# Mutating an antibody against a fibronectin type-III domain

The target is a fibronectin type-III domain-containing protein from Cyclorrhapha.

Target sequence: VPSQPSNFRATDIGETAVTLQWSRPTHSSENIVHYELYWNDTYANQDHHKRISNTESYTLDGLYPDTLYYIWLAARSQRGEGATTPPIPVRTKQYGKHF

Starting antibody Fv: VH: EVQLVESGGGLVQPGGSLRLSCAASGFTISSYFMHWVRQAPGKGLEWVGALDLFGTTSYNSNLKSRFTISRDTSKNTVYLQMNSLRAEDTAVYYCARLNFFLSAGSLDYWGQGTLVTVSS VL: DIQMTQSPSSLSASVGDRVTITCRASESIDFFLSWYQQKPGKAPKLLIYNADSLQSGVPSRFSGSGSGTDFTLTISSLQPEDFATYYCKQKNILTATFGQGTKVEIK

Structure prediction before any mutation:
Amino acid sequence: VPSQPSNFRATDIGETAVTLQWSRPTHSSENIVHYELYWNDTYANQDHHKRISNTESYTLDGLYPDTLYYIWLAARSQRGEGATTPPIPVRTKQYGKHF
Amino acid sequence: EVQLVESGGGLVQPGGSLRLSCAASGFTISSYFMHWVRQAPGKGLEWVGALDLFGTTSYNSNLKSRFTISRDTSKNTVYLQMNSLRAEDTAVYYCARLNFFLSAGSLDYWGQGTLVTVSS
Amino acid sequence: DIQMTQSPSSLSASVGDRVTITCRASESIDFFLSWYQQKPGKAPKLLIYNADSLQSGVPSRFSGSGSGTDFTLTISSLQPEDFATYYCKQKNILTATFGQGTKVEIK
């Protein structure tokens, strides 16, 4: 199974969406089929999951504003889901007035 | 080999305090989420709280005002400070490791538990 | 908060019986459910993670199924070492919510 994705981070943090970026695992010879994205919002106290295509960027939307999320990612090959990244903490922005 | 060993349990009067320790070997505690789970005699498992990778704690809402989780990474040990103890806090206290490197994120290793008895 | 309800609370069975235990979550938890076995005086032991995946070293007579709100643990042919209490747990990176347990006793 694949090793963890590299350099997993949030690159744009909005009120209801977060853009995430990473690189494919550096210590795997397996062909990556897709990625498994996980997050936990601290409001609902639940883990969530979404299978995402074989890409190195994704915008996770439908989030609550001003809410702490823990987000983590694994690569998947035909042999199964690999190791996850450590979770990263991301807080969405609160709504504000534009001036 | 991964091991977790709890200690510090014992008999304490209502209103008293105890600090439990969970000594870990075979892994580094700062690389995992660490949990405390308790079990009153003859009852089921009840989550107490957790410590994440970043030092952030979370607690069962019924306990958060009285219990504090901390760690000492130099001793590879997690602590549970329990204050204002009540008879209903009588339980075996387990520490457990959450292994998020598995896709499951499950509590894969548990200690043997340490008994806390709160009675006059 | 998510609540986990197991049924039955206890059951009696004979060696060789097929045993089924259910767990219901108060809201959908997708496949984020684990099953644990606990024998008296011992710490719980992980059996099943992600609803249907068998932990390493767990006998194949154990199986899990379900998603969303309704989950099942099955022991296809009960063995003497399987008399224990079984707990379901919501998988959550930060917290843990356990069912109340199901005690499996010898008949």
């Amino acid at each position: 199974v694949p090793s963890q994705p590299s350099n997993f981070r949030a690159t744009d943090i909005g009120e209801t969406a977060v853009t995430l970026q990473w690189s494919r695992p550096t210590h795997s010879s397996e062909n990556i089929v897709h990625y498994e994205l996980y997050w936990n919002d601290t409001y609902a106290n639940q883990d969530h999951h979404k299978r995402i295509s074989n890409t190195e960027s994704y915008t996770l939307d439908g989030l609550y504003p001003d809410t702490l999320y823990y987000i983590w990612l694994a690569a998947r090959s035909q042999r199964g889901e690999g190791a996850t990244t450590p979770p990263i903490p991301v807080r969405t922005k609160q709504y504000g007035k534009h001036f | 080999e991964v091991q977790l060993v709890e200690s510090g349990g014992g008999l304490v009067q209502p209103g008293g305090s105890l600090r439990l320790s969970c000594a870990a070997s075979g892994f580094t505690i700062s690389s995992y989420f660490m949990h405390w789970v308790r079990q009153a005699p003859g009852k089921g498992l009840e989550w107490v709280g957790a410590l994440d990778l970043f030092g952030t704690t979370s607690y069962n809402s019924n306990l958060k005002s009285r219990f504090t989780i901390s760690r000492d990474t130099s001793k590879n040990t997690v602590y549970l400070q329990m204050n204002s103890l009540r008879a209903e806090d009588t339980a075996v206290y387990y520490c457990a490791r959450l292994n998020f490197f598995l896709s499951a994120g499950s509590l894969d290793y548990w200690g043997q538990g340490t008994l806390v008895t709160v009675s006059s | 908060d998510i609540q986990m309800t197991q049924s039955p609370s206890s059951l009696s069975a004979s060696v060789g019986d097929r045993v089924t235990i259910t767990c219901r979550a108060s809201e959908s938890i997708d496949f984020f459910l684990s099953w644990y076995q606990q024998k008296p005086g011992k710490a719980p032991k992980l059996l099943i993670y992600n609803a249907d995946s068998l932990q390493s070293g767990v006998p194949s007579r154990f199986s899990g199924s379900g998603s969303g709100t309704d989950f099942t643990l099955t022991i296809s042919s009960l063995q003497p070492e399987d008399f224990a209490t079984y707990y379901c747990k919501q998988k959550n990176i930060l917290t843990a919510t356990f069912g109340q347990g199901t005690k499996v006793e010898i008949k």

All structures and outcomes here are computed predictions, and none comes from an experiment.

Mutant 1. The first mutation is L:N92F (H: and L: mark the antibody's heavy and light chains, target residues have no prefix, and each chain is numbered sequentially). In CDR-L3, L:N92 hydrogen bonds to N40 and to the backbone of N45, and rests against N45. The mutant scores below the starting design. The model cannot place it on the target with confidence, so there are no new contacts to read. A phenyl ring cannot make an amide's hydrogen bonds, which is a likely cost in such a polar spot.

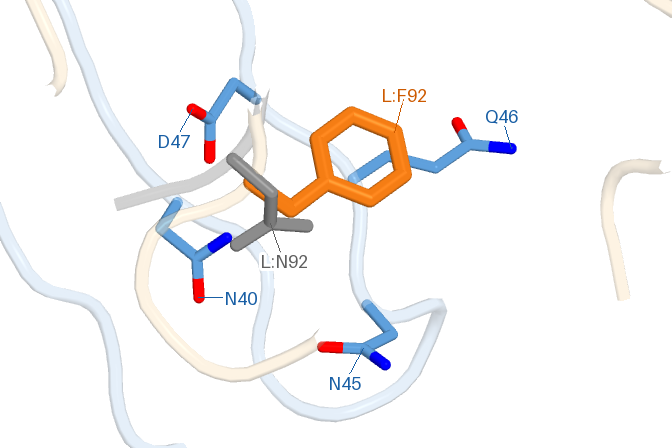
L:N92F beside target residues N40, N45, Q46 and D47, with the old side chain in gray, the new one in orange and the target's residues in blue. Here and below, any dashes link polar atoms that lie close in one sampled model; the description keeps to bonds found in a majority of the models.

Mutant 2. H:S103H and L:F32K come together. H:S103, in CDR-H3, only grazes Y38 and E81, while L:F32, in CDR-L1, lies against Y38, D47, H48 and H49. The pair is predicted to be harmful, and the binding mode becomes uncertain. Losing the ring is the more obvious suspect, since a thin, flexible lysine is a poor way to cover that patch, but the two mutations are not separated here.

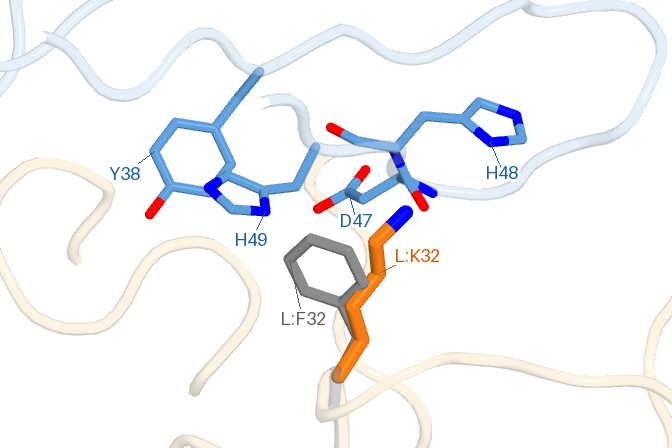
L:F32K with Y38, D47, H48 and H49, the mutant laid onto the earlier design's pose.

Mutant 3. H:F100Y adds a hydroxyl to a CDR-H3 ring that sits on P86 and P87. The change is predicted to be harmless, scoring about level with the start, and is not kept. Tyrosine holds on to both prolines, and its backbone hydrogen bonds to T84. Aromatic faces stack well on proline, and either ring seems able to do the job.

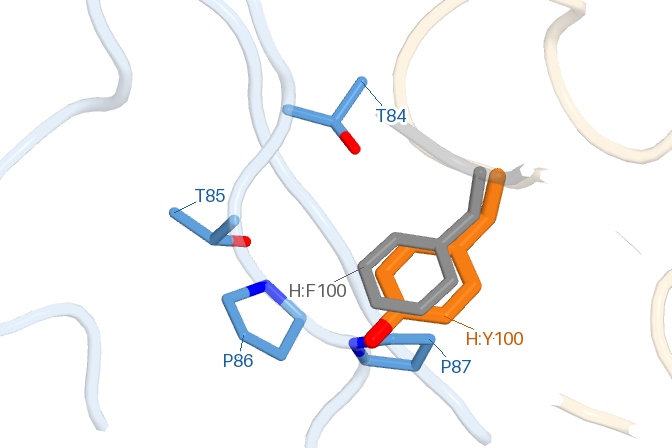
H:F100Y with T84, T85, P86 and P87.

Mutant 4. H:S103K changes, on its own, the serine that brushes Y38 and E81. The score is essentially unchanged, and the starting design stays in place. The lysine finds no lasting partner, not even the acidic E81. This position appears to contribute little, which adds to the suspicion against L:F32K in mutant 2, although histidine need not behave like lysine.

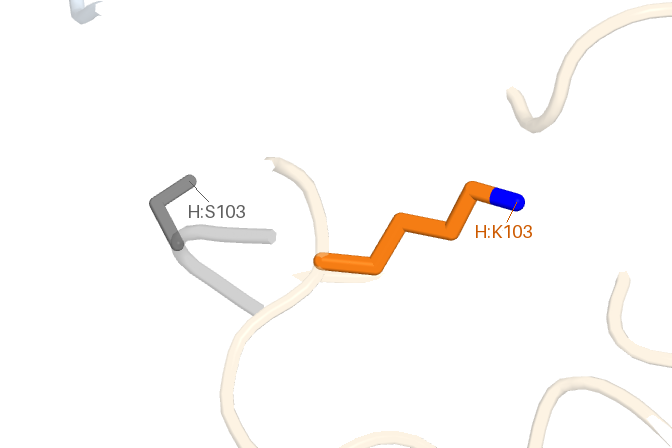
H:S103K, with the old binder laid onto the new pose and no target residue near enough to draw.

Mutant 5. L:I93R replaces a CDR-L3 isoleucine that nestles among N40, W72 and P87 while its backbone hydrogen bonds to D47. The mutant scores far below the start, and no reliable pose emerges. Tryptophan and proline offer a largely nonpolar surface, and pressing a long, charged side chain into it is probably costly.

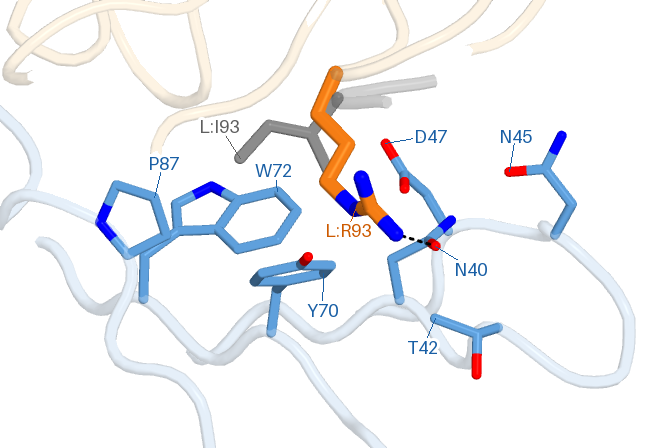
L:I93R with N40, T42, N45, D47, Y70, W72 and P87.

Mutant 6. H:S58R lengthens a CDR-H2 residue that has no consistent contact with the target. This mutant is predicted to bind more tightly and becomes the best design so far. The arginine reaches T42, L68 and Y70, though only lightly. Its length may let it use an edge of the site that serine cannot reach, but such faint contacts are only a partial explanation.

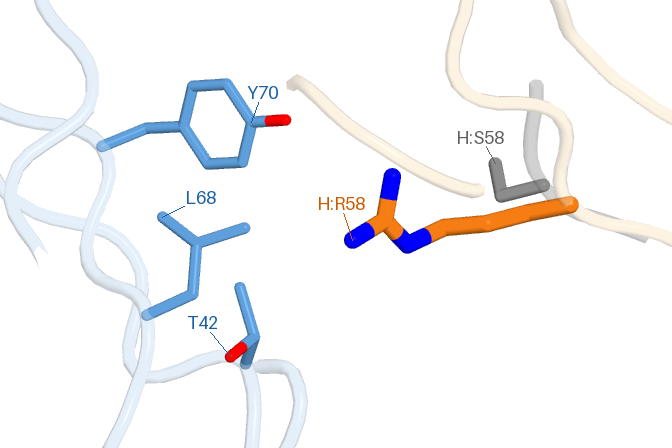
H:S58R with T42, L68 and Y70.

Mutant 7. On top of H:R58, H:L53F and H:A104Y introduce aromatic rings. H:L53, in CDR-H2, leans on P87, and H:A104, in CDR-H3, just reaches W72. The result scores below the best design so far. H:F53 still meets P87, H:Y104 only skims Y38, W72 and T84, and the framework residue L:I2 loses its contact with Q46. The added bulk seems to buy no close fit, though either ring could be responsible.

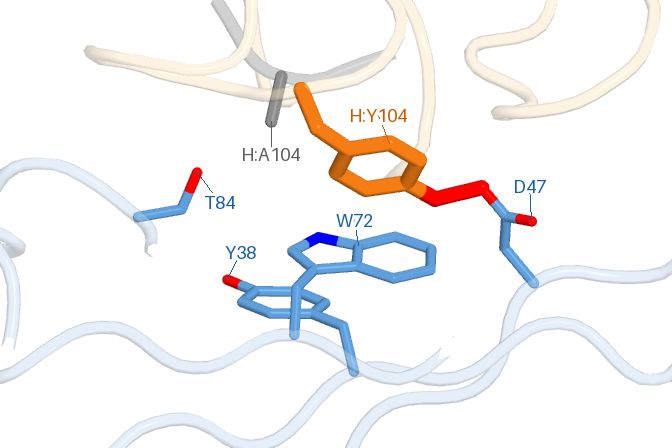
H:A104Y with Y38, D47, W72 and T84.

Mutant 8. This one combines H:L53P, H:F100E, H:F101L and L:T95L. Beforehand, H:L53 and H:F100 both rest on P87, and the H:F100 backbone bonds to T84. H:F101 lightly touches Q4, A83 and T84, and L:T95 hydrogen bonds to N45. The mutant is predicted to bind much more weakly. H:P53 falls out of contact, H:E100 keeps only the backbone bond, and H:L101 merely brushes T84. L:L95 lies against N45 without a hydrogen bond. Uncovering P87 and removing a polar partner from N45 are both plausible causes.

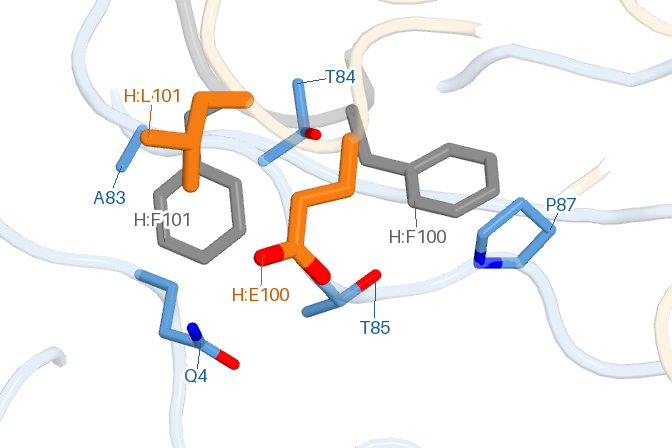
H:F100E and H:F101L with Q4, A83, T84, T85 and P87.

Mutant 9. The mutations are H:D52G, H:F54Y, L:I29V and L:I93V. In CDR-H2, H:D52 hydrogen bonds to Y70, and H:F54 covers Y70 and P89. L:I29 grazes Q46, while L:I93 fits against N40, Y70, W72 and P87 and keeps its backbone bond to D47. Together they score far below the best design so far, with no trustworthy placement on the target. Glycine removes a hydrogen bond partner for Y70, and valine at L:93 fills less space. Either could matter, and the other two mutations cannot be cleared.

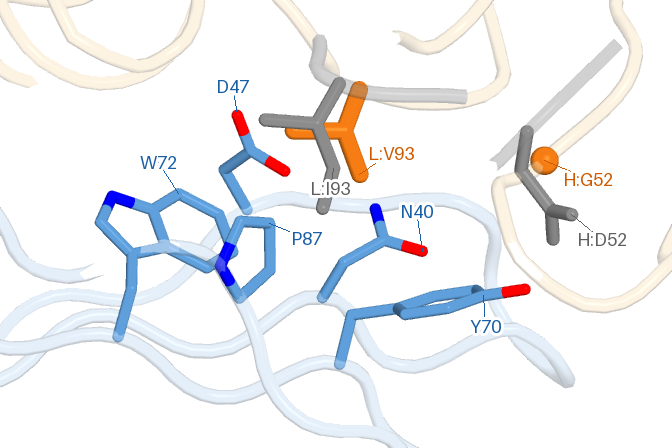
L:I93V and H:D52G with N40, D47, Y70, W72 and P87.

Mutant 10. H:F54L and L:L94R alter two neighbors of Y70. H:F54 also touches P89, and L:L94, in CDR-L3, also touches N40 and T42. The combination is predicted to be harmful. H:L54 keeps only P89, while L:R94 stays against T42 and Y70 and hydrogen bonds to N40 and N45. Elsewhere, H:D52 settles against Y70 and the L:S28 backbone bonds to Q46. These gains do not explain the drop. One possibility is that the new hydrogen bonds fail to repay the cost of partly burying a charge.

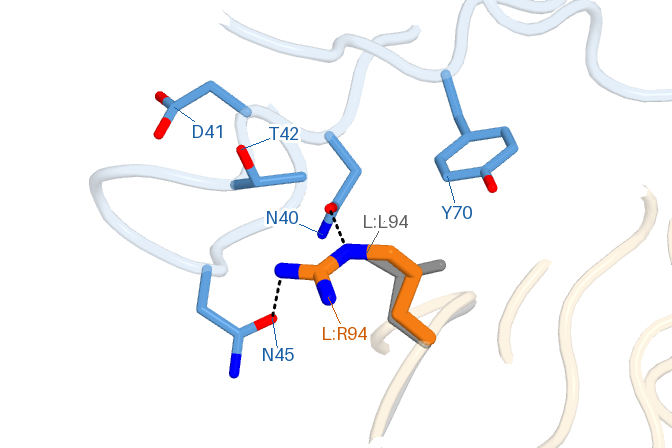
L:L94R with N40, D41, T42, N45 and Y70.

Mutant 11. H:F54L appears again, now with H:A104T, L:D30Y and L:K91Q. H:F54 lies on Y70 and P89, H:A104 scarcely meets W72, L:D30 has no stable contact, and L:K91 forms a salt bridge with D47. The mutant is predicted to bind more tightly, and all four mutations carry forward in the new best design so far. H:T104 sits against W72 and hydrogen bonds to T84, a good use of a small side chain bearing both a methyl and a hydroxyl. H:L54 touches L68 and P89, L:Y30 stays out of contact, and L:Q91 only brushes D47. Around them, H:D52 and H:L53 close in on Y70, and H:R58 bonds to the T42 backbone. H:L53 lets go of P87, L:I2 of Q46 and L:F32 of H49. No single mutation can take the credit, but the salt bridge is dispensable in this setting, and L:L94R now looks the likelier problem in mutant 10.

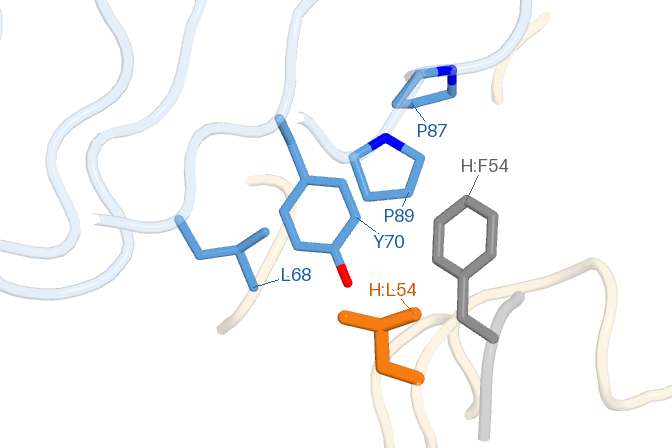
H:F54L with L68, Y70, P87 and P89.

Mutant 12. H:D52Y swaps out the aspartate that both hydrogen bonds to Y70 and lies against it. It scores far below the best design so far. The new tyrosine hardly reaches Y70, H:L53 and L:I93 lose that residue too, and H:L54 leaves L68. New contacts from H:R58 to N45 and from L:I93 to P87 evidently do not compensate. The short carboxylate probably anchors the arrangement around Y70, which would also fit the result with glycine in mutant 9.

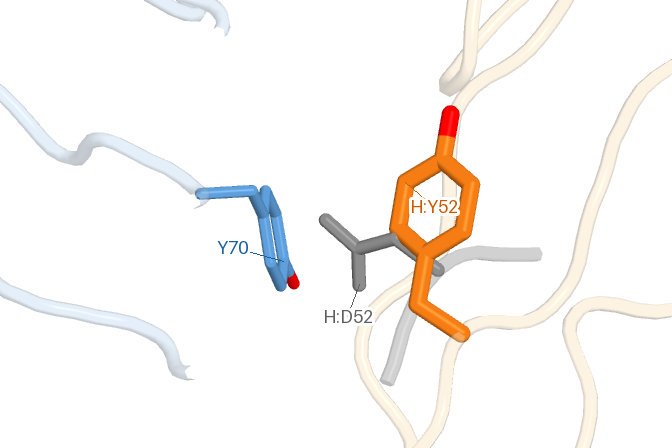
H:D52Y with Y70.

Mutant 13. H:T104W is paired with L:N92T. The threonine at H:104 touches W72 and bonds to T84, and L:N92 hydrogen bonds to N45, including its backbone. The pair is predicted to be very harmful. H:W104 lies against W72 and T84 but makes no hydrogen bond, L:T92 only grazes N45 and D47, and L:F31 loses H49. Both positions give up hydrogen bonds, so both may contribute. Threonine is polar, but it may be too short to stand in for asparagine at L:92.

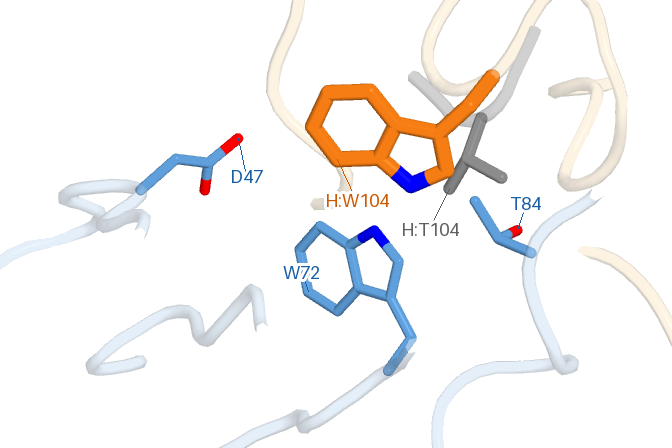
H:T104W with D47, W72 and T84.

Mutant 14. Here H:R58N, H:T104P, L:Q91R and L:N92R arrive together. H:R58 bonds to the T42 backbone, H:T104 engages W72 and T84, L:Q91 skims D47, and L:N92 hydrogen bonds to N45. Predicted binding is much weaker. H:N58 no longer reaches the target, and H:P104 touches T84 without the hydrogen bond or the W72 contact. L:R91 lies against Y38 and forms no salt bridge with D47. L:R92 stays against N45 but bonds only to its backbone. H:F100 also loses P86, and H:L102 loses G82 and A83, hinting that proline disturbs CDR-H3, though the blame cannot be divided.

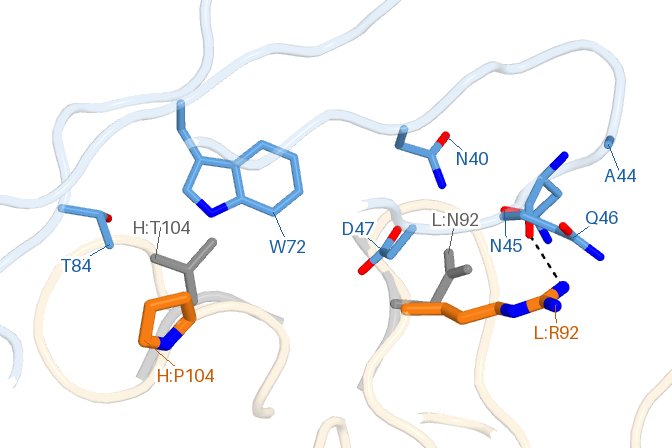
L:N92R and H:T104P with N40, A44, N45, Q46, D47, W72 and T84.

Mutant 15. H:R58N and L:N92R return, this time with H:L54F and H:L102P. The residues being replaced bond to the T42 backbone (H:R58), bond to N45 (L:N92), touch L68 and P89 (H:L54), and rest on G82 and A83 (H:L102). This mutant scores far below the best design so far, and its pose is too uncertain to interpret. Phenylalanine at H:54 was present in earlier best designs, so suspicion falls more on the proline and the two mutations shared with mutant 14.

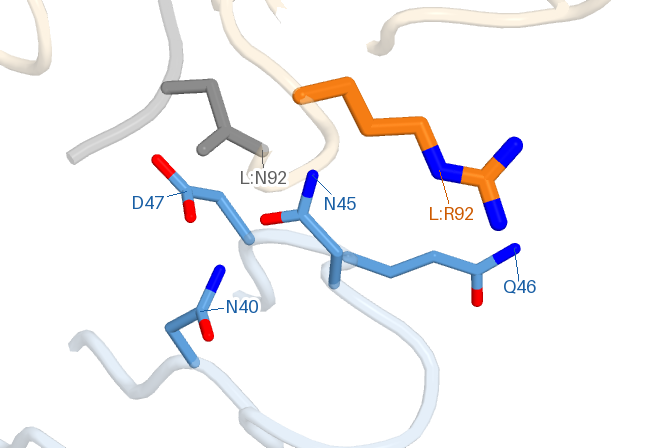
L:N92R with N40, N45, Q46 and D47, the mutant laid onto the earlier design's pose.

Mutant 16. H:D52S and H:L54V shorten two CDR-H2 side chains, the aspartate bonded to Y70 and the leucine against L68 and P89. The mutant is predicted to bind far more weakly, and the model settles on no dependable pose. Serine may not reproduce the carboxylate's bond to Y70, in line with the other replacements at H:52. Valine may also fall short of the nonpolar patch.

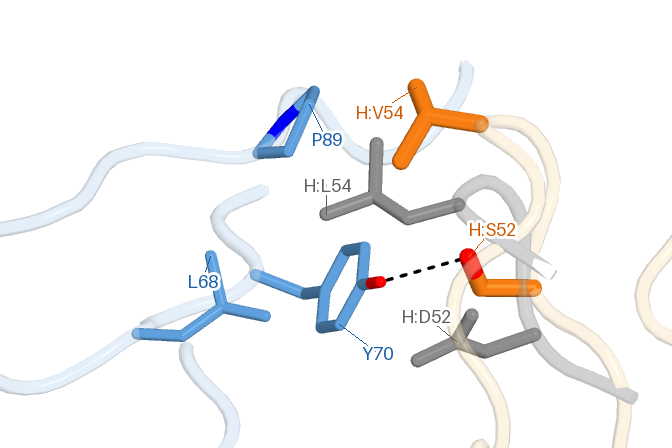
H:L54V and H:D52S with L68, Y70 and P89.

Mutant 17. H:N99S changes a CDR-H3 residue with no persistent target contact, and L:F31W enlarges a CDR-L1 ring that lies against Y38 and H49. The pair is predicted to be helpful, and both mutations are kept. L:W31 has the same partners, perhaps covering them more fully with its broader ring. H:S99 remains out of contact, but nearby H:F101 gains Q4 and P86 while leaving A83, and H:L102 leaves G82. The gain could come from the larger ring, a subtle shift in CDR-H3, or both.

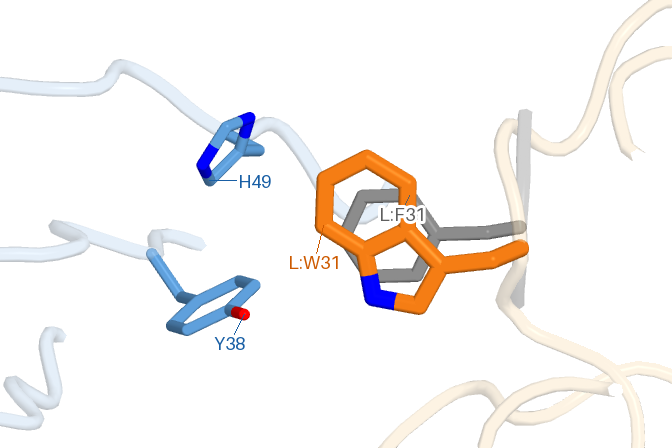
L:F31W with Y38 and H49.

Mutant 17 is the best design overall. It scores far above the start and has a confidently predicted interface. It carries H:F54L, H:S58R, H:N99S, H:A104T, L:D30Y, L:F31W and L:K91Q, of which only H:S58R was tested alone.

Final sequence: VH: EVQLVESGGGLVQPGGSLRLSCAASGFTISSYFMHWVRQAPGKGLEWVGALDLLGTTRYNSNLKSRFTISRDTSKNTVYLQMNSLRAEDTAVYYCARLSFFLSTGSLDYWGQGTLVTVSS VL: DIQMTQSPSSLSASVGDRVTITCRASESIYWFLSWYQQKPGKAPKLLIYNADSLQSGVPSRFSGSGSGTDFTLTISSLQPEDFATYYCKQQNILTATFGQGTKVEIK

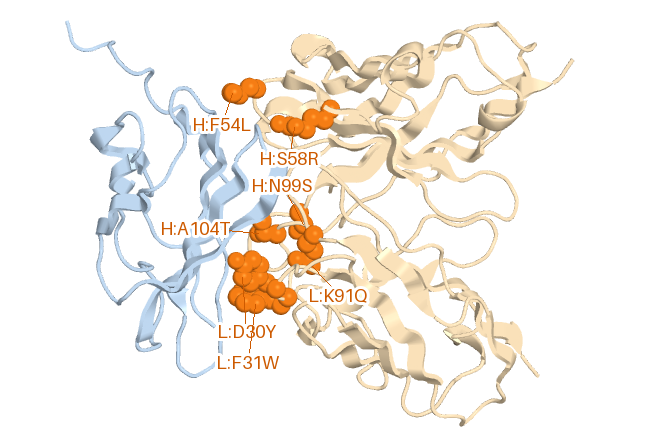
The whole final complex, with the target in pale blue, the binder in pale orange and the side chains that differ from the start as orange spheres.

So what does this target want? The predictions favor nonpolar cover for the surface formed by Y70, W72, P87 and their neighbors. That means isoleucine at L:93, leucines at L:94 and H:53, leucine or phenylalanine at H:54 against P89, and the ring of H:F33 over Y70 and P87. They also favor aromatics on either side: phenylalanine or tyrosine at H:100 over P86 and P87, H:F101 by Q4 and P86, and L:W31 with L:F32 along Y38, D47 and H49.

Around that core, the favored polar residues are closely matched to their partners. Aspartate at H:52 serves Y70, L:N92 and L:T95 serve N45, and a small threonine at H:104 bonds to T84 while touching W72. At the rim, a long arginine at H:58 reaches the T42 backbone. A salt bridge to D47 from L:91 appears optional, and H:103 tolerates lysine with no gain.

The clearest things to avoid, each predicted to be harmful on its own, are arginine at L:93, tyrosine at H:52 and phenylalanine at L:92. Evidence from combined mutations also argues against any other replacement tried at H:52 or L:92, against charges at L:32, L:94 or H:100, against large rings at H:104, and against prolines in the contacting heavy-chain loops.